Tuning a minibinder against a DUF427 protein

The target is a DUF427 domain-containing protein from an unclassified Mesorhizobium.

Target sequence: MQGSEAISRRPIGGMSIEPFLGTVTVRFSDAIVAATDRAKVLREEGHEPVFYIPFEDIYFDLFEKTNTTSECALKGTASYWRVHAVGGSADDFMWAYETPDTAALAIARHGAFDPKRARIDVDPKEDKRHTPHVME

Starting minibinder: MKKLTFDELAELFEAEYEAYLAQGVSPSRAREQAYDDLFRRYRGVGDIQDLFKLQHIVLKAQQ

Computed backbone of the complex, before any changes:
């Protein structure tokens, strides 16, 4: 995004959160358990991007919140959910920062999914580059 | 554009399902294929929670 200076975009602690332009679909077994066109992408230096999906785009009927928590200095306390489907369940499948610290307010009421247990399909929106020149 | 209702999504699913059956696809595969096609085509025009509920009904009923 270019040309607007109204909102600071500098990373805090090497972390940034931006709207993702495209769709994200999350599957467990053969079931779609979350799907959105309004994900946020969290980037930290040295880490793979993490996609956060709004709670309203998650099928919570298949999920059970557990007592597992973890702490992040920048984001706060994460809560964890187990998912249930035919053929089994998976612990620590989804997490969320229910009361995120200031740096992570943009992912309030969003959930993220463990890529080792979830099939996460990310489909960026096609666009033409703003700069038409291939080089430079 | 007006959101499709649950009943409209269910009718579209049934049409896709019958088409797969006519091609000789087994019922369980036809349900899976029909739902996947419906989801891809209509995830932007239906209530996503209705699509989740429909998935539960048409795919979980075989379990």
């Amino acid at each position: 995004m270019q040309g607007s200076e109204a909102i600071s975009r500098r990373p805090i602690g090497g972390m940034s959160i931006e709207p993702f332009l495209g769709t994200v679909t999350v599957r467990f077994s053969d079931a779609i358990v979350a799907a959105t066109d309004r994900a946020k992408v969290l980037r930290e230096e040295g880490h793979e991007p993490v996609f956060y999906i709004p709670f309203e785009d998650i099928y919570f009927d298949l999920f059970e919140k557990t007592n597992t928590t973890s702490e992040c200095a920048l984001k706060g306390t994460a809560s964890y959910w187990r998912v249930h489907a035919v053929g089994g369940s998976a612990d620590d499948f989804m997490w969320a920062y229910e009361t995120p610290d200031t740096a992570a307010l943009a992912i309030a009421r969003h959930g993220a999914f463990d890529p080792k247990r979830a099939r996460i399909d990310v489909d960026p929106k096609e666009d033409k580059r703003h700069t038409p020149h291939v080089m430079e | 554009m007006k959101k499709l209702t649950f009943d409209e999504l269910a009718e579209l699913f049934e049409a896709e399902y019958e088409a797969y059956l006519a091609q000789g696809v087994s019922p369980s595969r036809a349900r899976e294929q029909a739902y996947d096609d419906l989801f891809r085509r209509y995830r932007g025009v239906g209530d996503i929670q209705d699509l989740f509920k429909l998935q539960h009904i048409v795919l979980k009923a075989q379990q």

All structures and binding outcomes here are computational predictions, and none has been measured.

The first variant combines Phe52Met, Lys53Trp and Lys60Ile in the binder's third helix, and comes out far behind in the prediction. In the starting design, Phe52 rests against target Ile32, Val33, Ala34, Asp57, Ile58 and Tyr59, while Lys53 grazes target Tyr59 and Lys60 has no lasting contact. The variant cannot be placed reliably on the target. Losing the phenyl ring is a plausible cause, though the mutations are not tested separately. The starting design remains the parent, the best design so far and the basis for new variants.

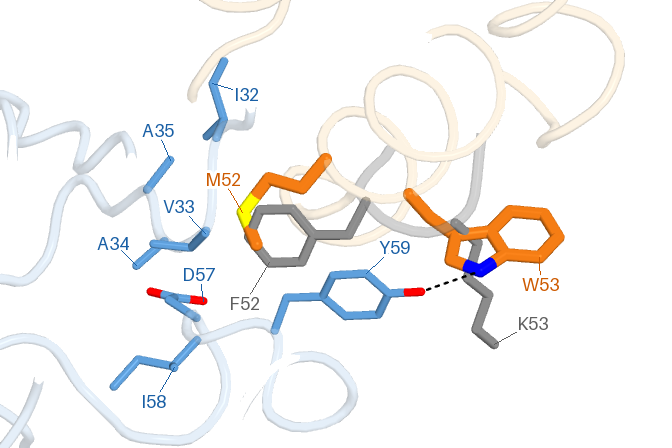
Phe52Met and Lys53Trp are shown near target Ile32 to Ala35 and Asp57 to Tyr59, with old side chains gray, new ones orange and target residues blue. Dashes in these pictures mark polar contacts in a single prediction; a bond that most other predictions lack is treated as absent in the text.

Gln62Asn, near the end of the third helix, is predicted to boost binding. The side chain keeps its amide and becomes one carbon shorter. Neither version holds a contact with the target, so the contacts do not explain the gain. This variant becomes the parent.

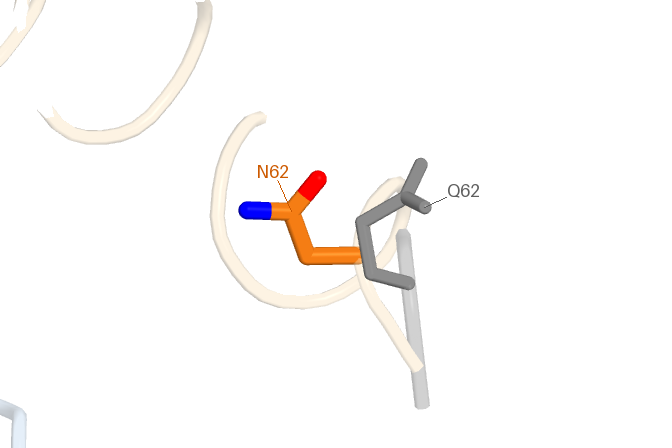
Gln62Asn is shown with no target residue close enough to draw.

With Glu32Leu in the second helix and Gly46Ala and Asp47Tyr in the following loop, the modelled interaction gets stronger. Binder Glu32 has no stable partner in the parent, although in the starting design it lies near the similarly charged target Asp30. Leu32 settles against that aspartate, presumably helped by carrying no charge. The two loop positions engage the target neither before nor after. Elsewhere, binder Asp36 gains a salt bridge to target Arg27, binder Arg40 approaches that same arginine, and binder His56 hydrogen-bonds to target Tyr59, while binder Ile48 and Gln49 lose some contacts. All three mutations are carried forward.

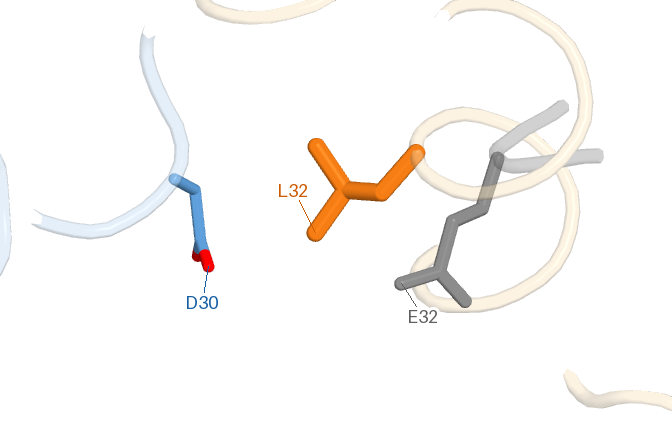
Glu32Leu is shown beside target Asp30.

Tyr35Phe in the second helix and Ile48Val in the third leave predicted binding about the same. Binder residue 35 brushes target Ile32 with or without its hydroxyl. Ile48 only skims target Ala35, Glu56 and Asp57, whereas Val48 sits against Asp57, and binder Phe52 picks up target Ala34. These small adjustments bring no clear advantage, so the parent stays.

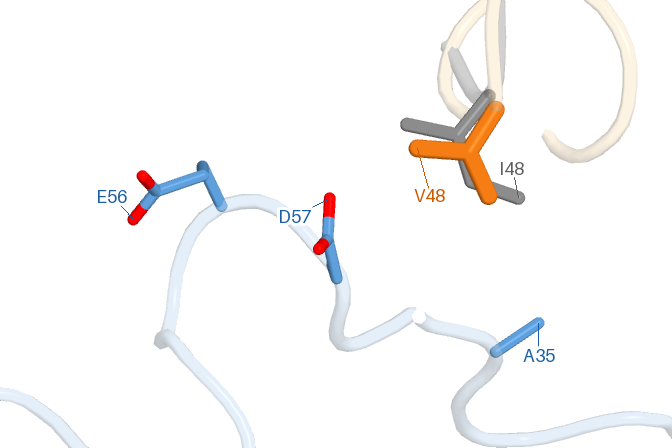
Ile48Val is shown with target Ala35, Glu56 and Asp57.

Together, Phe52His, Gln55Glu and Gln63Glu are expected to hurt badly. In the parent, Phe52 covers the target loop from Asp57 to Tyr59. Gln55, a helical turn away, lies against target Ala31, Ile32 and Tyr59 and hydrogen-bonds to the backbone of Ile32. The binder's terminal Gln63 has no regular partner in this parent. No convincing bound arrangement emerges for the variant, perhaps because a more polar ring and added negative charge suit this partly hydrophobic, partly acidic surface poorly. The mutations are dropped.

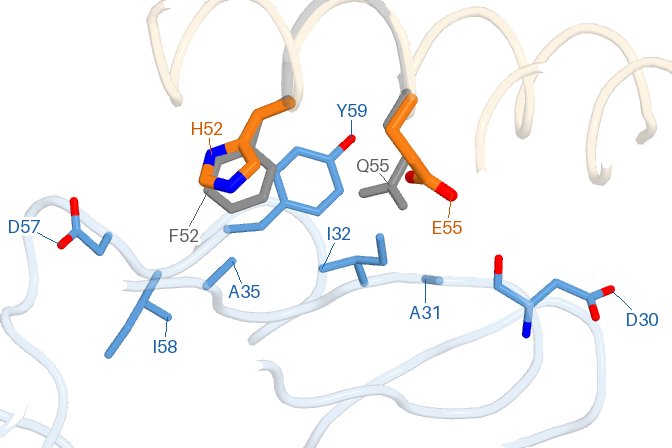
Phe52His and Gln55Glu are laid onto the parent's pose, near target Asp30 to Ile32 and Asp57 to Tyr59.

Gln55Ala alone is predicted to diminish binding sharply. Alanine lacks the amide that bonds to the backbone of target Ile32, and has much less reach toward target Ala31 and Tyr59. The model no longer settles on a dependable complex. This single mutation shows that the glutamine matters, though it does not separate hydrogen bonding from packing. The parent keeps Gln55.

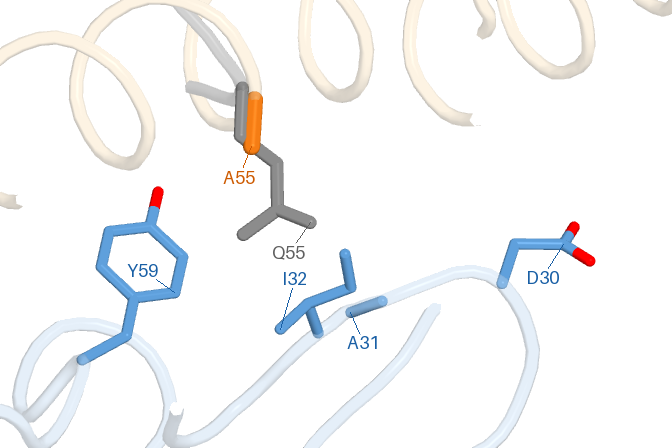
Gln55Ala is laid onto the parent's pose beside target Asp30, Ala31, Ile32 and Tyr59.

Met1Pro makes essentially no difference to the prediction. Neither residue at the binder's amino terminus keeps in touch with the target, which fits a neutral result. Met1 is retained.

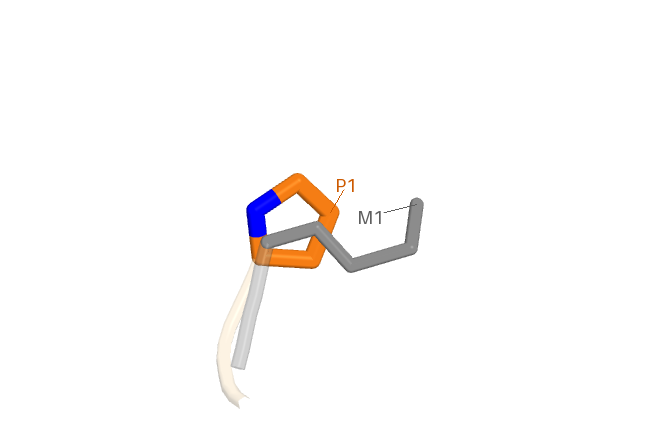
Met1Pro is shown with no target residue near enough to include.

The variant carrying Leu38Val and Arg40Glu, both in the second helix, comes out ahead in the prediction. Binder Arg40 holds a positive charge close to target Arg27, whereas Glu40 forms a salt bridge with it. Turning repulsion into attraction is a likely reason for the gain, but Leu38Val could contribute even though neither residue there has a consistent target contact. Binder Gln55 loses its packing against target Ile32, and binder His56 its hydrogen bond to target Tyr59. Both mutations enter the new parent.

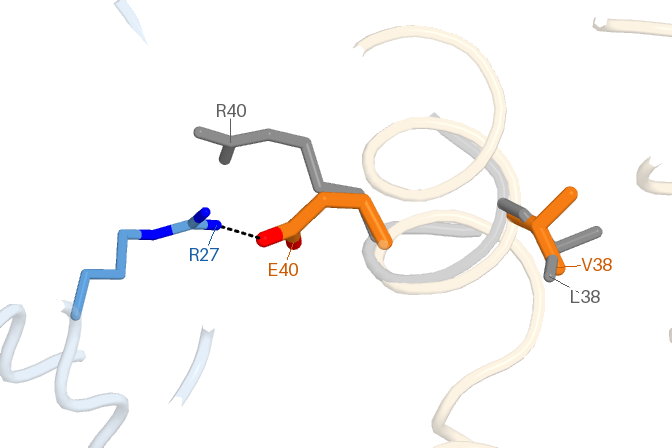
Arg40Glu and Leu38Val are shown with target Arg27.

With Leu59Trp in the third helix, the modelled interaction gets much weaker. Leucine lightly meets target Asp30, Ala31, Tyr59 and Leu62, while tryptophan presses against target Asp30, Ala31 and Val86. Binder Ile48 and Phe52 also gain contacts, but binder Leu32, Asp36 and Gln55 lose theirs with target Asp30, Arg27 and Tyr59, respectively. The bulky indole may shift the binder and trade useful interactions for poorer ones. Leu59 stays.

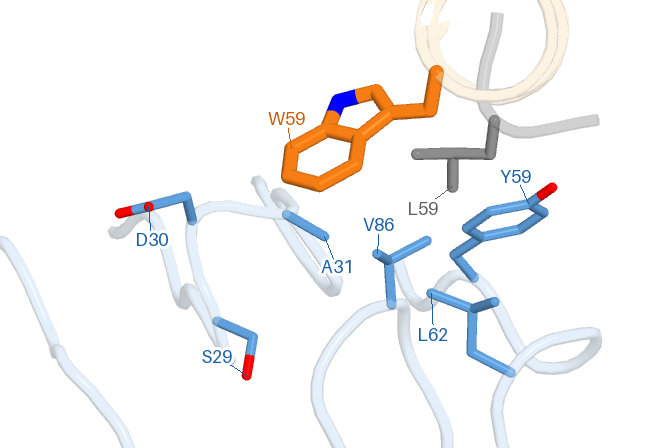
Leu59Trp is shown among target Ser29, Asp30, Ala31, Tyr59, Leu62 and Val86.

Pairing Phe39Glu with Phe52Met is expected to hurt greatly. Phe39, in the second helix, lies across Thr25, Ile32 and Ala35 on the target's strands, and Phe52 covers the target loop at Asp57 to Tyr59. With both rings gone, the binder's placement becomes uncertain. Burying a carboxylate on a largely nonpolar patch is probably costly, although either mutation could be responsible. Neither is kept.

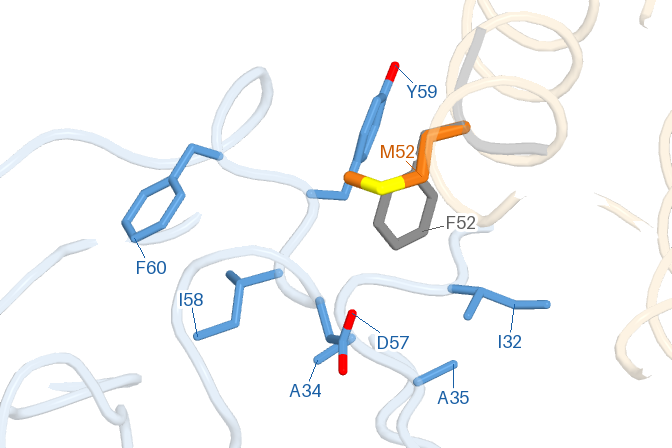
Phe52Met is laid onto the parent's pose near target Ile32, Ala34, Ala35 and Asp57 to Phe60.

Phe39Ile with Phe52Val falls far behind the parent in the prediction. Both replacements are hydrophobic, yet the model finds no trustworthy way to dock the variant. Smaller, beta-branched side chains may fail to cover the target's strands and loop as the rings do, and they are also less favorable in helices. Hydrophobicity alone seems insufficient for this pair, and both phenylalanines remain.

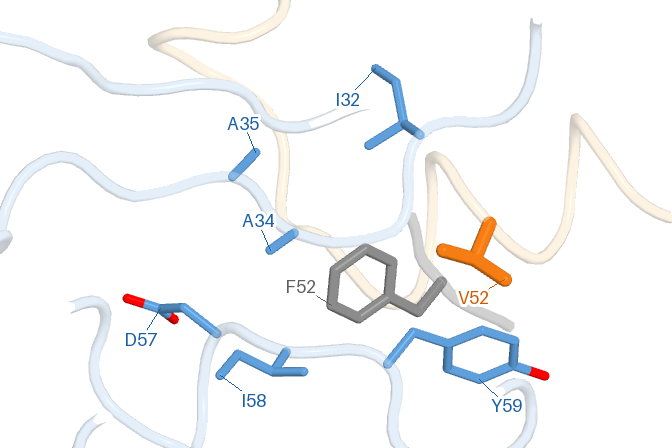
Phe52Val is shown with target Ile32, Ala34, Ala35 and Asp57 to Tyr59.

Leu32Glu, Tyr35Leu and Glu40Arg, all in the second helix, are predicted to diminish binding steeply. The binder gives up Leu32's contact with target Asp30, Tyr35's light touch on target Ile32 and Glu40's salt bridge to target Arg27, and none of the replacements finds a regular partner. Other contacts rearrange, with binder Phe39 leaving target Thr25 and binder Gln55 leaving target Tyr59. The loss cannot be apportioned from this variant, and the parent stands.

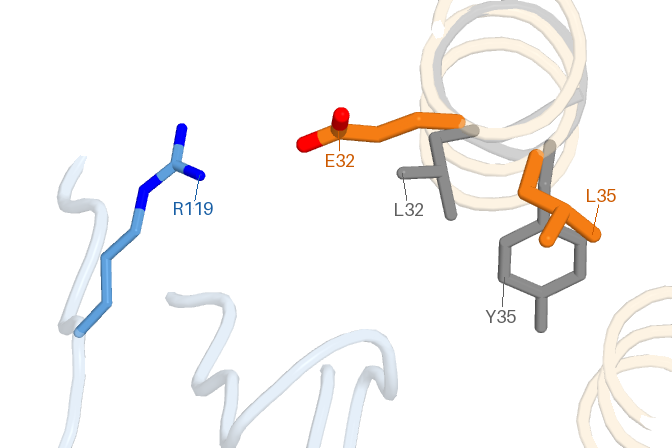
Leu32Glu and Tyr35Leu are shown with target Arg119, with the parent laid onto the variant's pose.

Leu32Glu by itself makes the modelled interaction far weaker. A neutral side chain resting on target Asp30 gives way to a negative charge close to it, so repulsion and lost packing are the likely causes. This reversal suffices for a large loss, which suggests that it contributes to the previous result too. Leu32 is retained.

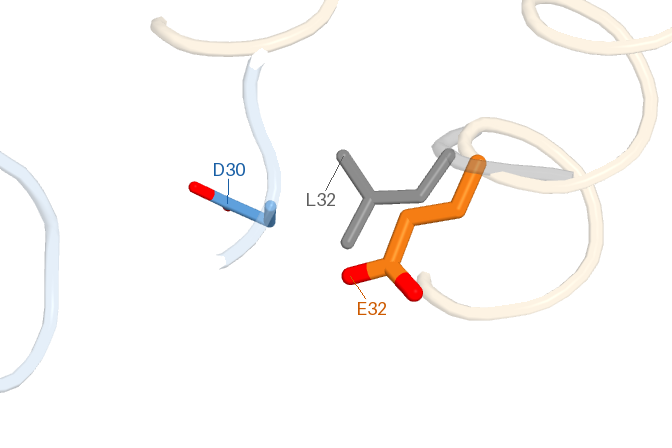
Leu32Glu is shown next to target Asp30.

A variant with Phe39Leu and Gln55Thr comes out far behind in the prediction. It removes the ring that spans target Thr25, Ile32 and Ala35, along with the amide that reaches the backbone of target Ile32, and no well-defined complex results. Leucine is still nonpolar and threonine can still hydrogen-bond, so shape or reach may be lacking at one or both positions. The parent is unchanged.

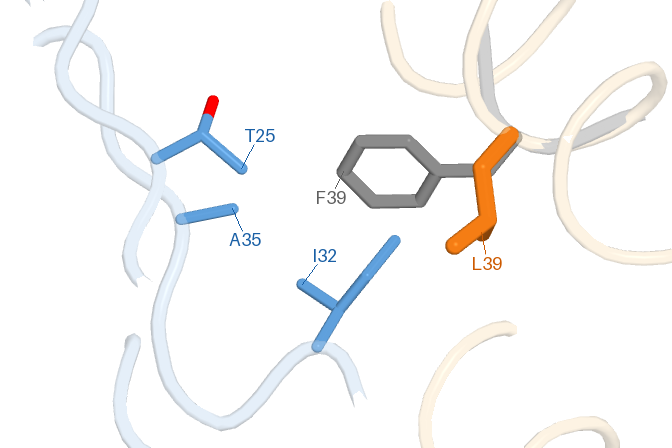
Phe39Leu is laid onto the parent's pose beside target Thr25, Ile32 and Ala35.

Glu14Ile in the first helix plus Asp36Glu in the second is expected to hurt severely. Binder position 14 has no persistent target contact in either form, Glu36 preserves the salt bridge to target Arg27, and binder Phe52 even adds a contact with target Ala34. The contacts leave this loss unexplained, and both mutations are discarded.

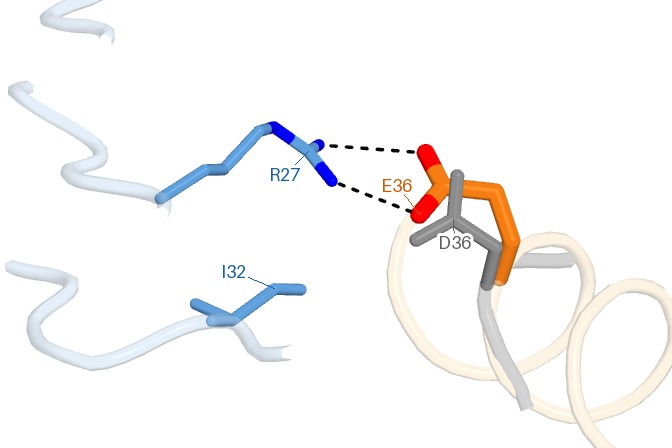
Asp36Glu is shown with target Arg27 and Ile32.

Arg43Ala, in the loop after the second helix, is predicted to diminish binding. Arginine hydrogen-bonds to target Thr25, and alanine offers nothing in its place. The loss is milder than that for Gln55Ala, suggesting a supporting role, and Arg43 stays.

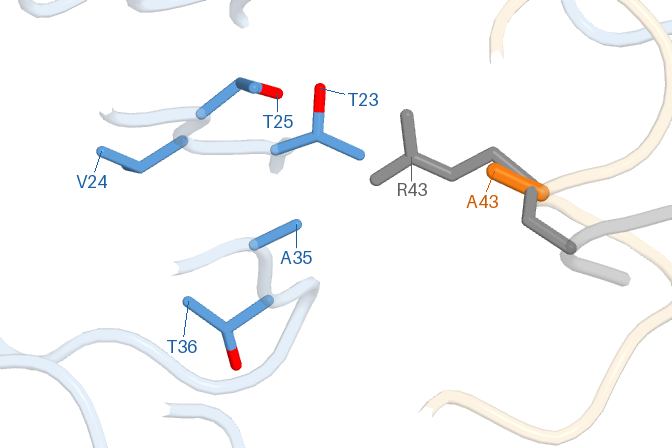
Arg43Ala is shown near target Thr23, Val24, Thr25, Ala35 and Thr36.

The best design overall carries Glu32Leu, Leu38Val, Arg40Glu, Gly46Ala, Asp47Tyr and Gln62Asn. It comes out far ahead of the starting design in the prediction, with a confidently modelled interface.

Final sequence: MKKLTFDELAELFEAEYEAYLAQGVSPSRARLQAYDDVFERYRGVAYIQDLFKLQHIVLKANQ

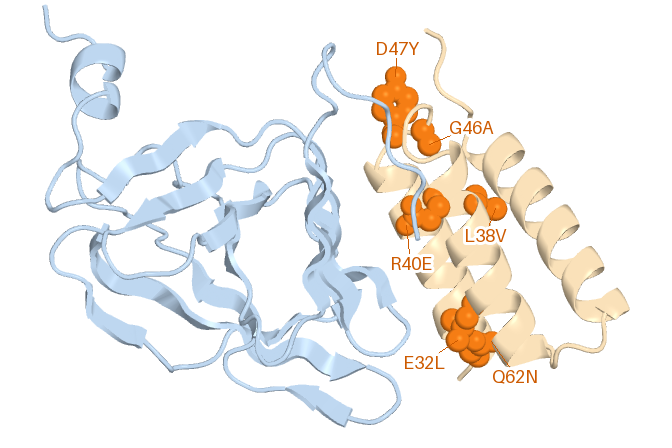
The whole final complex is shown with the target pale blue, the binder pale orange and the side chains that differ from the start as orange spheres.

Against this target, the predictions favor an interface built on the binder's second and third helices. They favor phenylalanines at binder positions 39 and 52, one over target Thr25, Ile32 and Ala35 and the other over target Asp57 to Tyr59, although neither is ever mutated alone. Binder position 55 is best served by a glutamine that reaches the backbone of target Ile32. Around this core, binder Arg43 hydrogen-bonds to target Thr25, and the untested binder Gln49 to the backbone of target Glu56.

The predictions also favor matching the local charge, with acidic binder Asp36 and Glu40 facing target Arg27 and neutral binder Leu32 against target Asp30. They argue against placing like charges beside those target residues, shrinking the aromatic pair, shortening binder Gln55 or Arg43, and crowding binder position 59 with tryptophan.